# Redesigning a minibinder against an AMP-binding enzyme C-terminal domain

The target was an AMP-binding enzyme C-terminal domain-containing protein from Micrococcales.

Target sequence: MRVVNIYPAQVEQQIAALEAAAAVAVIGVEDARWGEVPRAVILVREGHELPQDQVLRHLDCKLARDKVPKSVVFVQSVPRTASGKIRKPDLRRQSA

Starting binder: MKLSEERKFEFEFLKDIIEYVKEGKDLGVGKSELIINLYLMIKGLRDYKVDEKLADKFEKIYKELSKVPDDEIVKVAAKIHKELKKLEKKYIN

Modelled complex:
Amino acid sequence: MRVVNIYPAQVEQQIAALEAAAAVAVIGVEDARWGEVPRAVILVREGHELPQDQVLRHLDCKLARDKVPKSVVFVQSVPRTASGKIRKPDLRRQSA
Amino acid sequence: MKLSEERKFEFEFLKDIIEYVKEGKDLGVGKSELIINLYLMIKGLRDYKVDEKLADKFEKIYKELSKVPDDEIVKVAAKIHKELKKLEKKYIN
């Protein structure tokens, strides 16, 4: 049986290399069958466009196929804790 | 001929996405999952030379999926499911 692998740092690094990506977080989303599946949450830089297929092609070019996240969502804001960290649980609720 | 474990995983995962879309939850997320995972399955069928004709059929559906609004993806998911049954019959049964 294959377990879905999550590579947050590698995926975040590749997406952050896109000029149009102001912020990125790769989160694990619960799945009844597969445990956790990776989702990339992207804040698009103001004045830029970033279509999902551009993200997909970039990741396909840079990463092995099993490292590509299973979904990509675009958000208008990225919630942060008092320490400045991205609040990943809030992102899961927003993108679920 | 049997599919590799990686191709079987891609098949099973895509089936689960279709069930998710049928539930009518967040269809924006559902569309994203369909697009990404259908793309990867098409590449797998081509890159490992499994079935170019079936990959062509999936690619036509992929292009349609890219154009429809989120609330119309259930019909496209049904087309994907139909082609997945052919893949299952040919390579898994």
């Amino acid at each position: 049986m294959r377990v879905v692998n999550i590579y947050p740092a590698q995926v975040e690094q590749q997406i952050a290399a896109l000029e149009a990506a102001a912020a990125v977080a790769v989160i694990g989303v619960e799945d009844a069958r597969w445990g956790e599946v990776p989702r990339a949450v992207i804040l698009v830089r103001e004045g830029h466009e970033l279509p999902q297929d551009q993200v997909l092609r970039h990741l396909d070019c840079k990463l092995a196929r099993d490292k590509v996240p299973k979904s990509v969502v675009f958000v208008q804001s990225v919630p942060r804790t008092a320490s400045g960290k991205i609040r990943k649980p809030d992102l899961r609720r927003q993108s679920a | 001929m049997k599919l590799s474990e990686e191709r079987k995983f891609e098949f099973e995962f895509l089936k689960d996405i279709i069930e998710y879309v049928k539930e009518g939850k967040d269809l924006g997320v559902g569309k994203s999952e369909l697009i990404i995972n259908l793309y990867l399955m098409i590449k797998g069928l081509r890159d490992y030379k499994v079935d170019e004709k079936l990959a062509d059929k999936f690619e036509k559906i992929y292009k349609e999926l890219s154009k429809v609004p989120d609330d119309e993806i259930v019909k496209v998911a049904a087309k994907i499911h139909k082609e997945l049954k052919k893949l299952e019959k040919k390579y898994i049964n």

Every structure and effect on binding described here was predicted computationally, not measured.

## 1. I36T and S66I

The first step paired I36T with S66I and came out ahead of the starting design in the prediction. On binder helix 2, I36 had lain against target Q52, L56 and K70 through V72. Threonine kept L56 and K70 and hydrogen-bonded to Q52, plausibly suiting this partly polar patch. On helix 3, I66 only grazed target D53, but binder Y62 gained a hydrogen bond to it. Either swap could have helped, and both entered the incumbent, the best design so far.

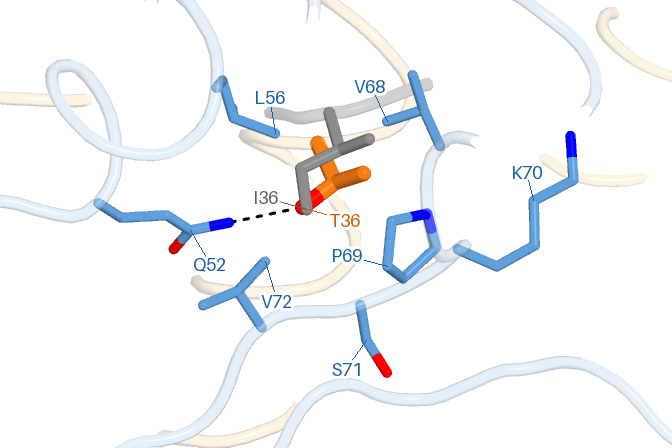
I36T beside target Q52, L56 and K70, with the old side chain gray, the new one orange and target residues blue. Only one of the repeated predictions is pictured each time, with dashes for its possible hydrogen bonds; some don't hold up in repeat predictions, and the text doesn't count them.

## 2. N37W

N37W underperformed the incumbent in silico. The helix 2 asparagine had hydrogen-bonded to the backbone of target K70, whereas tryptophan merely leaned on that residue. Helix 1 also lost contacts, including the salt bridge from binder D16 to target R33, suggesting that the bulky ring disturbed its surroundings.

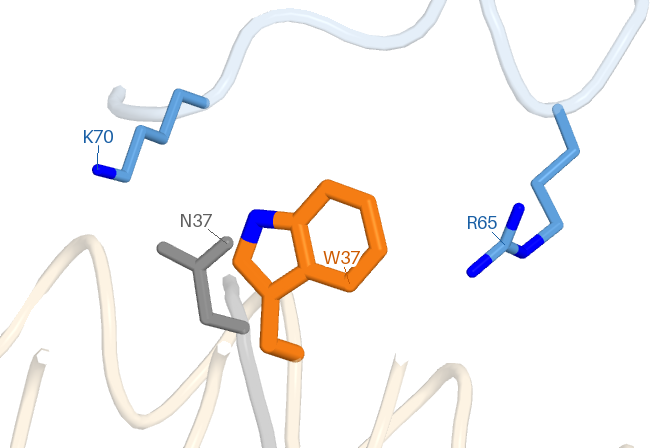
N37W with target R65 and K70.

## 3. F13W and T36V

For F13W with T36V, the predicted effect was negative. On helix 1, tryptophan kept the phenylalanine's contacts with target W34, V37 and K70 and added D31. Valine, shaped like threonine but lacking its hydroxyl, gave up the hydrogen bond to target Q52. That loss was a plausible cost, although the swaps were not separated.

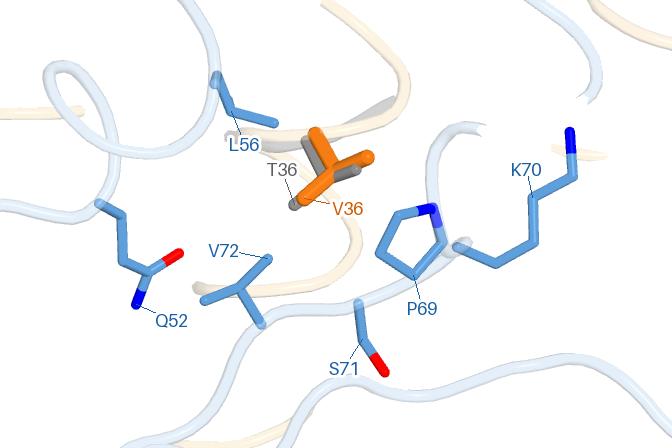
T36V among target Q52, L56, K70 and S71.

## 4. S32W

S32W came out far behind in the prediction. The small helix 2 serine had hydrogen-bonded to target Q52 and the backbone of V72. Tryptophan spread across target Q52, V55, L56, S71 and V72 but made none of those bonds. Broader packing was apparently a poor substitute for close polar contacts.

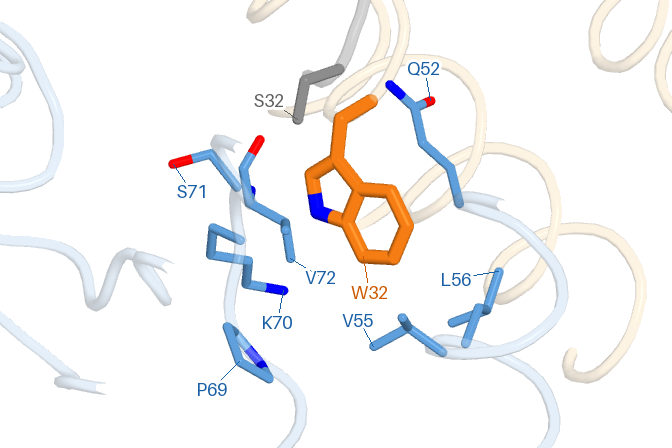
S32W against target Q52, V55, L56 and V72.

## 5. E12M and Y62N

Together, E12M and Y62N were predicted to destabilize the complex severely. Methionine on helix 1 still touched target W34 but could not keep the glutamate's salt bridge to target R33. On helix 3, the shorter asparagine lost the tyrosine's packing and hydrogen bond with target D53. Either loss, or both, could have been responsible.

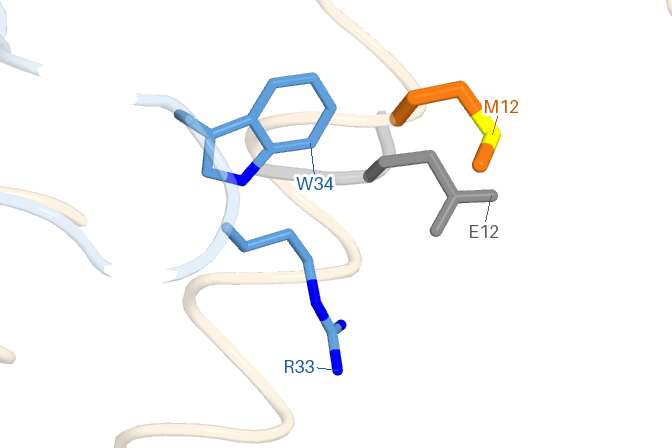
E12M next to target R33 and W34.

## 6. E6D, F9I, E10Q and D16F

Four helix 1 swaps, E6D, F9I, E10Q and D16F, underperformed as a group in silico. Previously, binder F9 had rested on target R2, V4, W34 and K70, while binder E10 and D16 paired with target R65 and R33. The binder now adopted a different pose: its D6 lay by target R45 and E46, I9 on target L43, Q10 at target A22 and F16 on target V78 and I86. Removing an aromatic contact and both charges probably left less to specify the original placement.

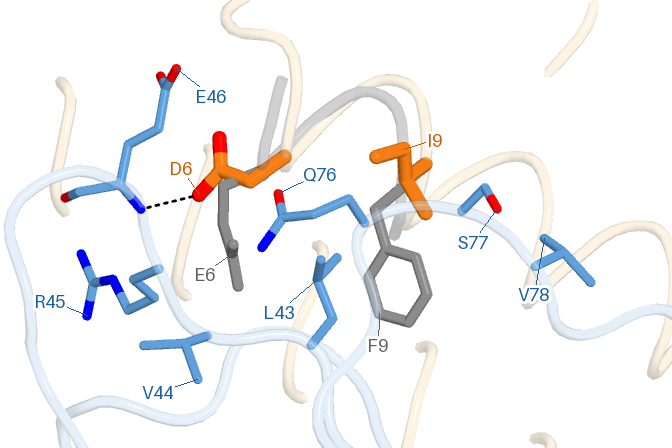
F9I and E6D near target L43, R45, E46 and Q76, with the old binder laid onto the new pose.

## 7. F13I, V29I, D70V and D71S

The predicted effect of F13I, V29I, D70V and D71S was positive, and all four joined the incumbent. Binder I13 kept target W34 while releasing V37 and K70. On helix 2, I29 settled against target R39, which the shorter valine had only brushed. Binder positions 70 and 71, on helix 4, had no steady target contact before or after. The extra reach at 29 may have helped, but no swap was isolated.

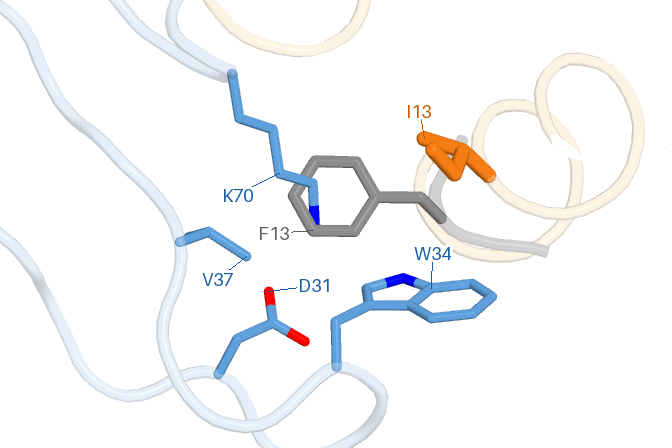
F13I with target D31, W34, V37 and K70.

## 8. K85M

K85M left the prediction essentially unchanged and was not kept. Neither lysine nor methionine at this helix 4 position engaged the target steadily, which probably explained the indifference.

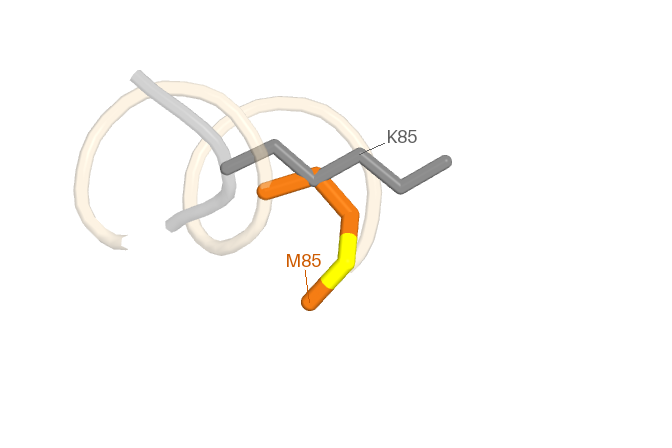
K85M, with no target residue near enough to draw.

## 9. I13W and N37V

Combining I13W with N37V came out about level in the prediction, so the incumbent stayed. Tryptophan added target V37 and K70 to the existing W34 contact. Valine lost the asparagine's hydrogen bond to the target K70 backbone, but binder T36 picked one up. Gains and losses may have cancelled; in this setting, at least, binder N37 was replaceable.

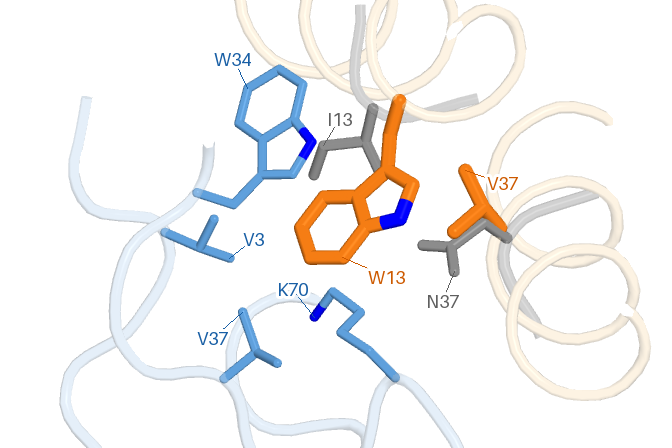
I13W and N37V near target W34, V37 and K70.

## 10. F9K, I17Y, T36V and K43R

A variant carrying F9K, I17Y, T36V and K43R fell behind in the prediction. Binder position 9 left target W34 for V3, and Y17 only skimmed target K70, where isoleucine had packed. Binder R43 preserved the salt bridge to target D60. As in step 3, valine forfeited the hydrogen bond to target Q52, making it a repeat suspect, though again in company.

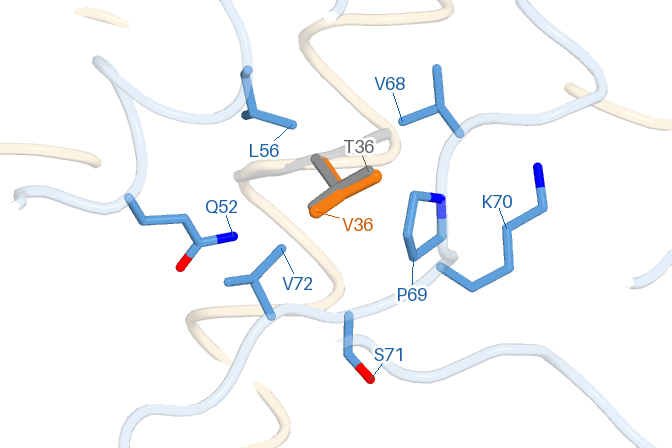
T36V facing target Q52, L56 and K70.

## 11. E33R and N37E

E33R with N37E had a strongly negative predicted effect. Both helix 2 residues had engaged target K70, E33 through a salt bridge and N37 through a hydrogen bond to its backbone. The variant could not be placed reliably, so its contacts were unknown. Repulsion between the new arginine and that lysine was one possible cause.

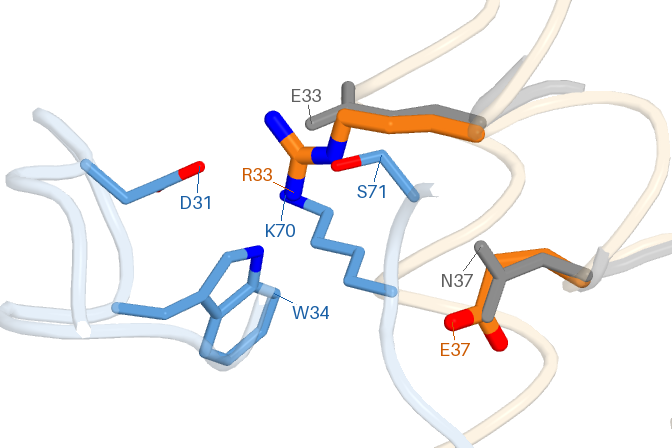
E33R and N37E laid onto the earlier design's pose, near target D31, W34, K70 and S71.

## 12. I29E

On its own, I29E underperformed by a wide margin in silico. Glutamate replaced the isoleucine's packing against target R39 with a salt bridge, which looked attractive, so the contacts did not explain the result. Perhaps stripping water from the carboxylate cost more than the ion pair returned.

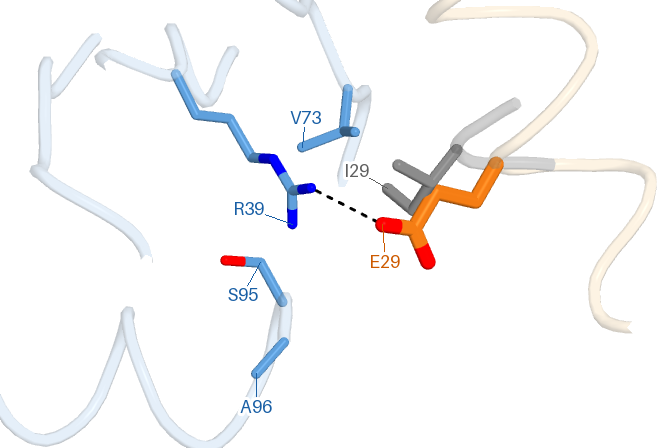
I29E beside target R39, V73 and S95.

## 13. E10Y

The predicted effect of E10Y was roughly neutral, and it was not adopted. Tyrosine traded the salt bridge with target R65 for packing on that residue and hydrogen bonds to the backbone of target R65 and D66. Meanwhile, binder E6 took over the salt bridge, which may have evened the exchange.

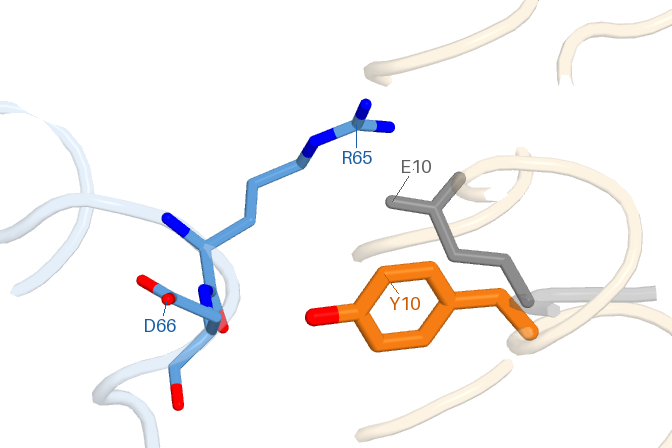
E10Y alongside target R65 and D66.

## 14. F9M, D16Q, I29Y and K43R

F9M, D16Q, I29Y and K43R were jointly predicted to destabilize the complex. Methionine lost the phenylalanine's contact with target W34, while glutamine kept a hydrogen bond to W34 but dropped the salt bridge to target R33. Binder Y29 hydrogen-bonded to target R39, and binder R43 still paired with target D60. As in step 10, losing the ring at binder position 9 may have contributed.

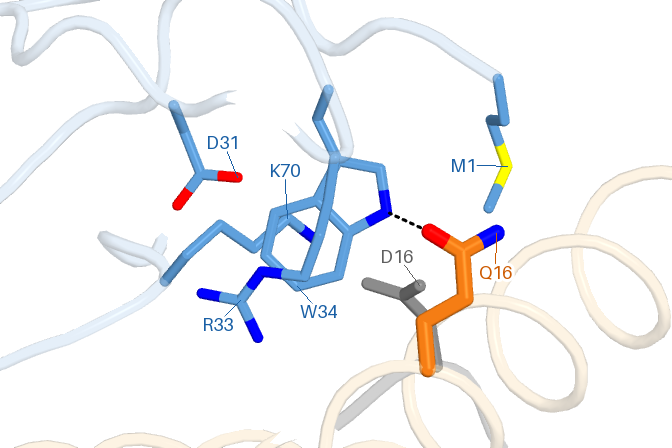
D16Q with target D31, R33 and W34.

## 15. I13E, I17V, D26L and G44A

With I13E, I17V, D26L and G44A, the design came out far behind in the prediction. Binder I13 and I17 had rested on target W34 and K70, respectively, whereas binder D26, in a loop, and G44, on helix 2, made little or no contact. No dependable pose emerged. Putting a charge against the target's tryptophan could have hurt, but that remained a guess.

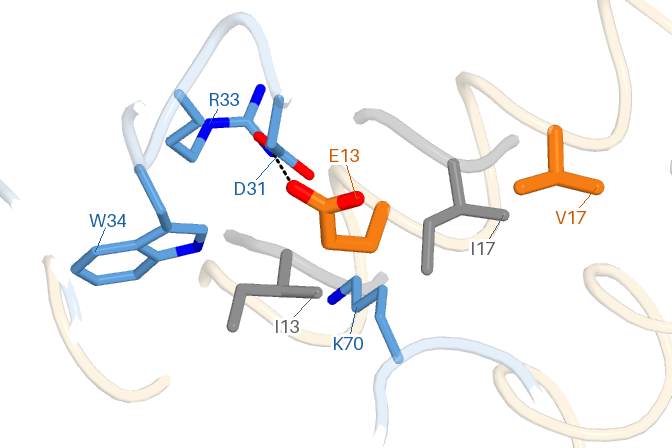
I13E and I17V overlaid on the earlier design's pose, near target D31, R33, W34 and K70.

## 16. R7Q and E33A

The pair R7Q and E33A underperformed in silico. Each removed a like-charge neighbor, binder R7 from beside target R65 and binder E33 from beside target D31. However, alanine also surrendered the salt bridge to target K70 and most of the packing on K70 and S71, which seemingly outweighed any relief.

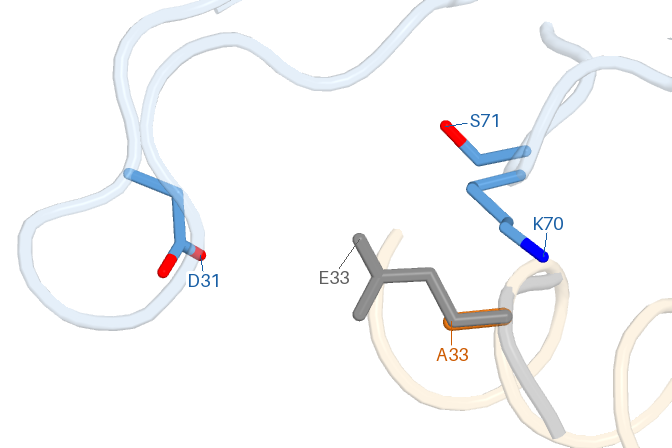
E33A near target D31, K70 and S71.

## 17. E6D

Tried alone, E6D outperformed the incumbent in silico and was carried forward. The helix 1 glutamate had lacked a steady partner, whereas aspartate formed a salt bridge with target R2. The shorter side chain presumably positioned the same charge better. The gain came even though binder D16 lost its salt bridge to target R33 and hydrogen bond to W34.

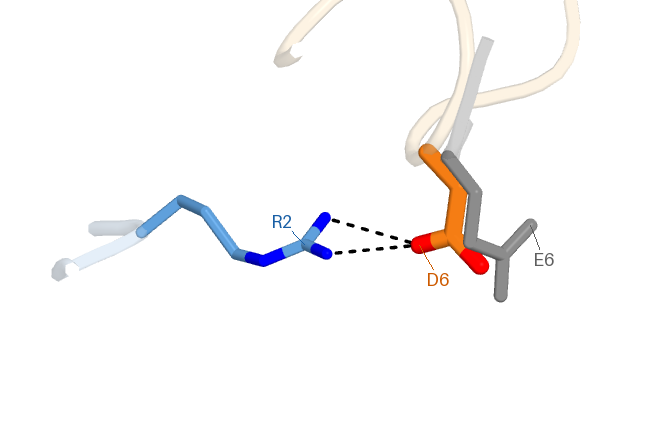
E6D next to target R2.

## 18. F9Y and E33W

F9Y plus E33W was predicted to destabilize the complex greatly and was discarded. Binder W33 added packing on target W34 and a hydrogen bond to S71. Yet tyrosine scarcely reached target V4, where phenylalanine had covered R2, V4 and W34, and binder D6 lost its salt bridge. Either larger side chain may have unseated the start of helix 1.

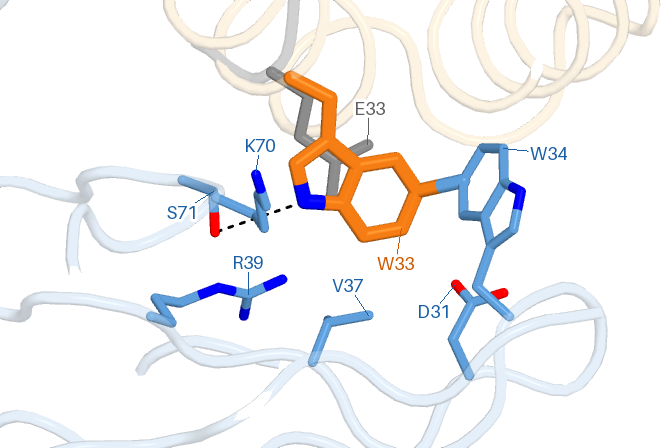
E33W among target D31, W34, K70 and S71.

## What this target wants from a binder

The best design was the incumbent from step 17, carrying E6D, F13I, V29I, I36T, S66I, D70V and D71S. It came out far ahead of the start in the prediction, with a confidently modelled interface.

Final binder: MKLSEDRKFEFEILKDIIEYVKEGKDLGIGKSELITNLYLMIKGLRDYKVDEKLADKFEKIYKELIKVPVSEIVKVAAKIHKELKKLEKKYIN

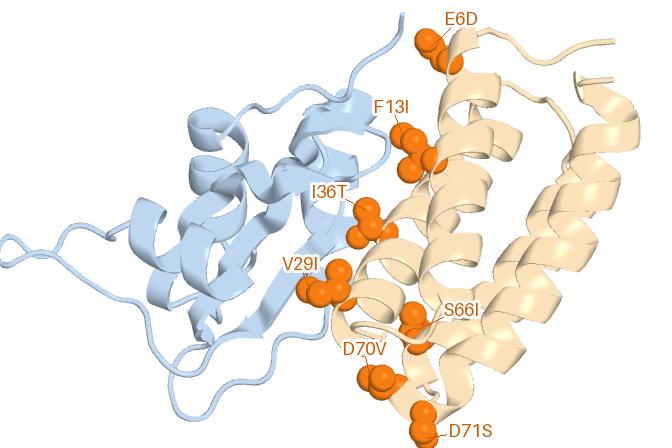
The final complex, with the target pale blue, the binder pale orange and side chains that differ from the start as orange spheres.

On binder helix 2, the predictions favored small hydrogen-bonding residues facing target Q52: serine at 32 and, less certainly, threonine at 36. They also favored nonpolar isoleucine at 29 against target R39, with binder E33 and N37 meeting target K70. Binder Y39, L40 and K43 covered target L56, D60 and V68, and Y62 on helix 3 reached target D53, though none of these four was tested alone.

On helix 1, the favored pattern was aspartate at 6 for target R2, phenylalanine at 9 and a hydrophobic residue at 13 around target W34, and glutamate at 12 for target R33. Position 10 accepted glutamate or tyrosine against target R65.

The clearest things to avoid in the binder were tryptophan at 32 or 37 and glutamate at 29. Every combination that replaced its F9, E33 or T36 also fell behind in the prediction, although the blame could not be assigned to one swap.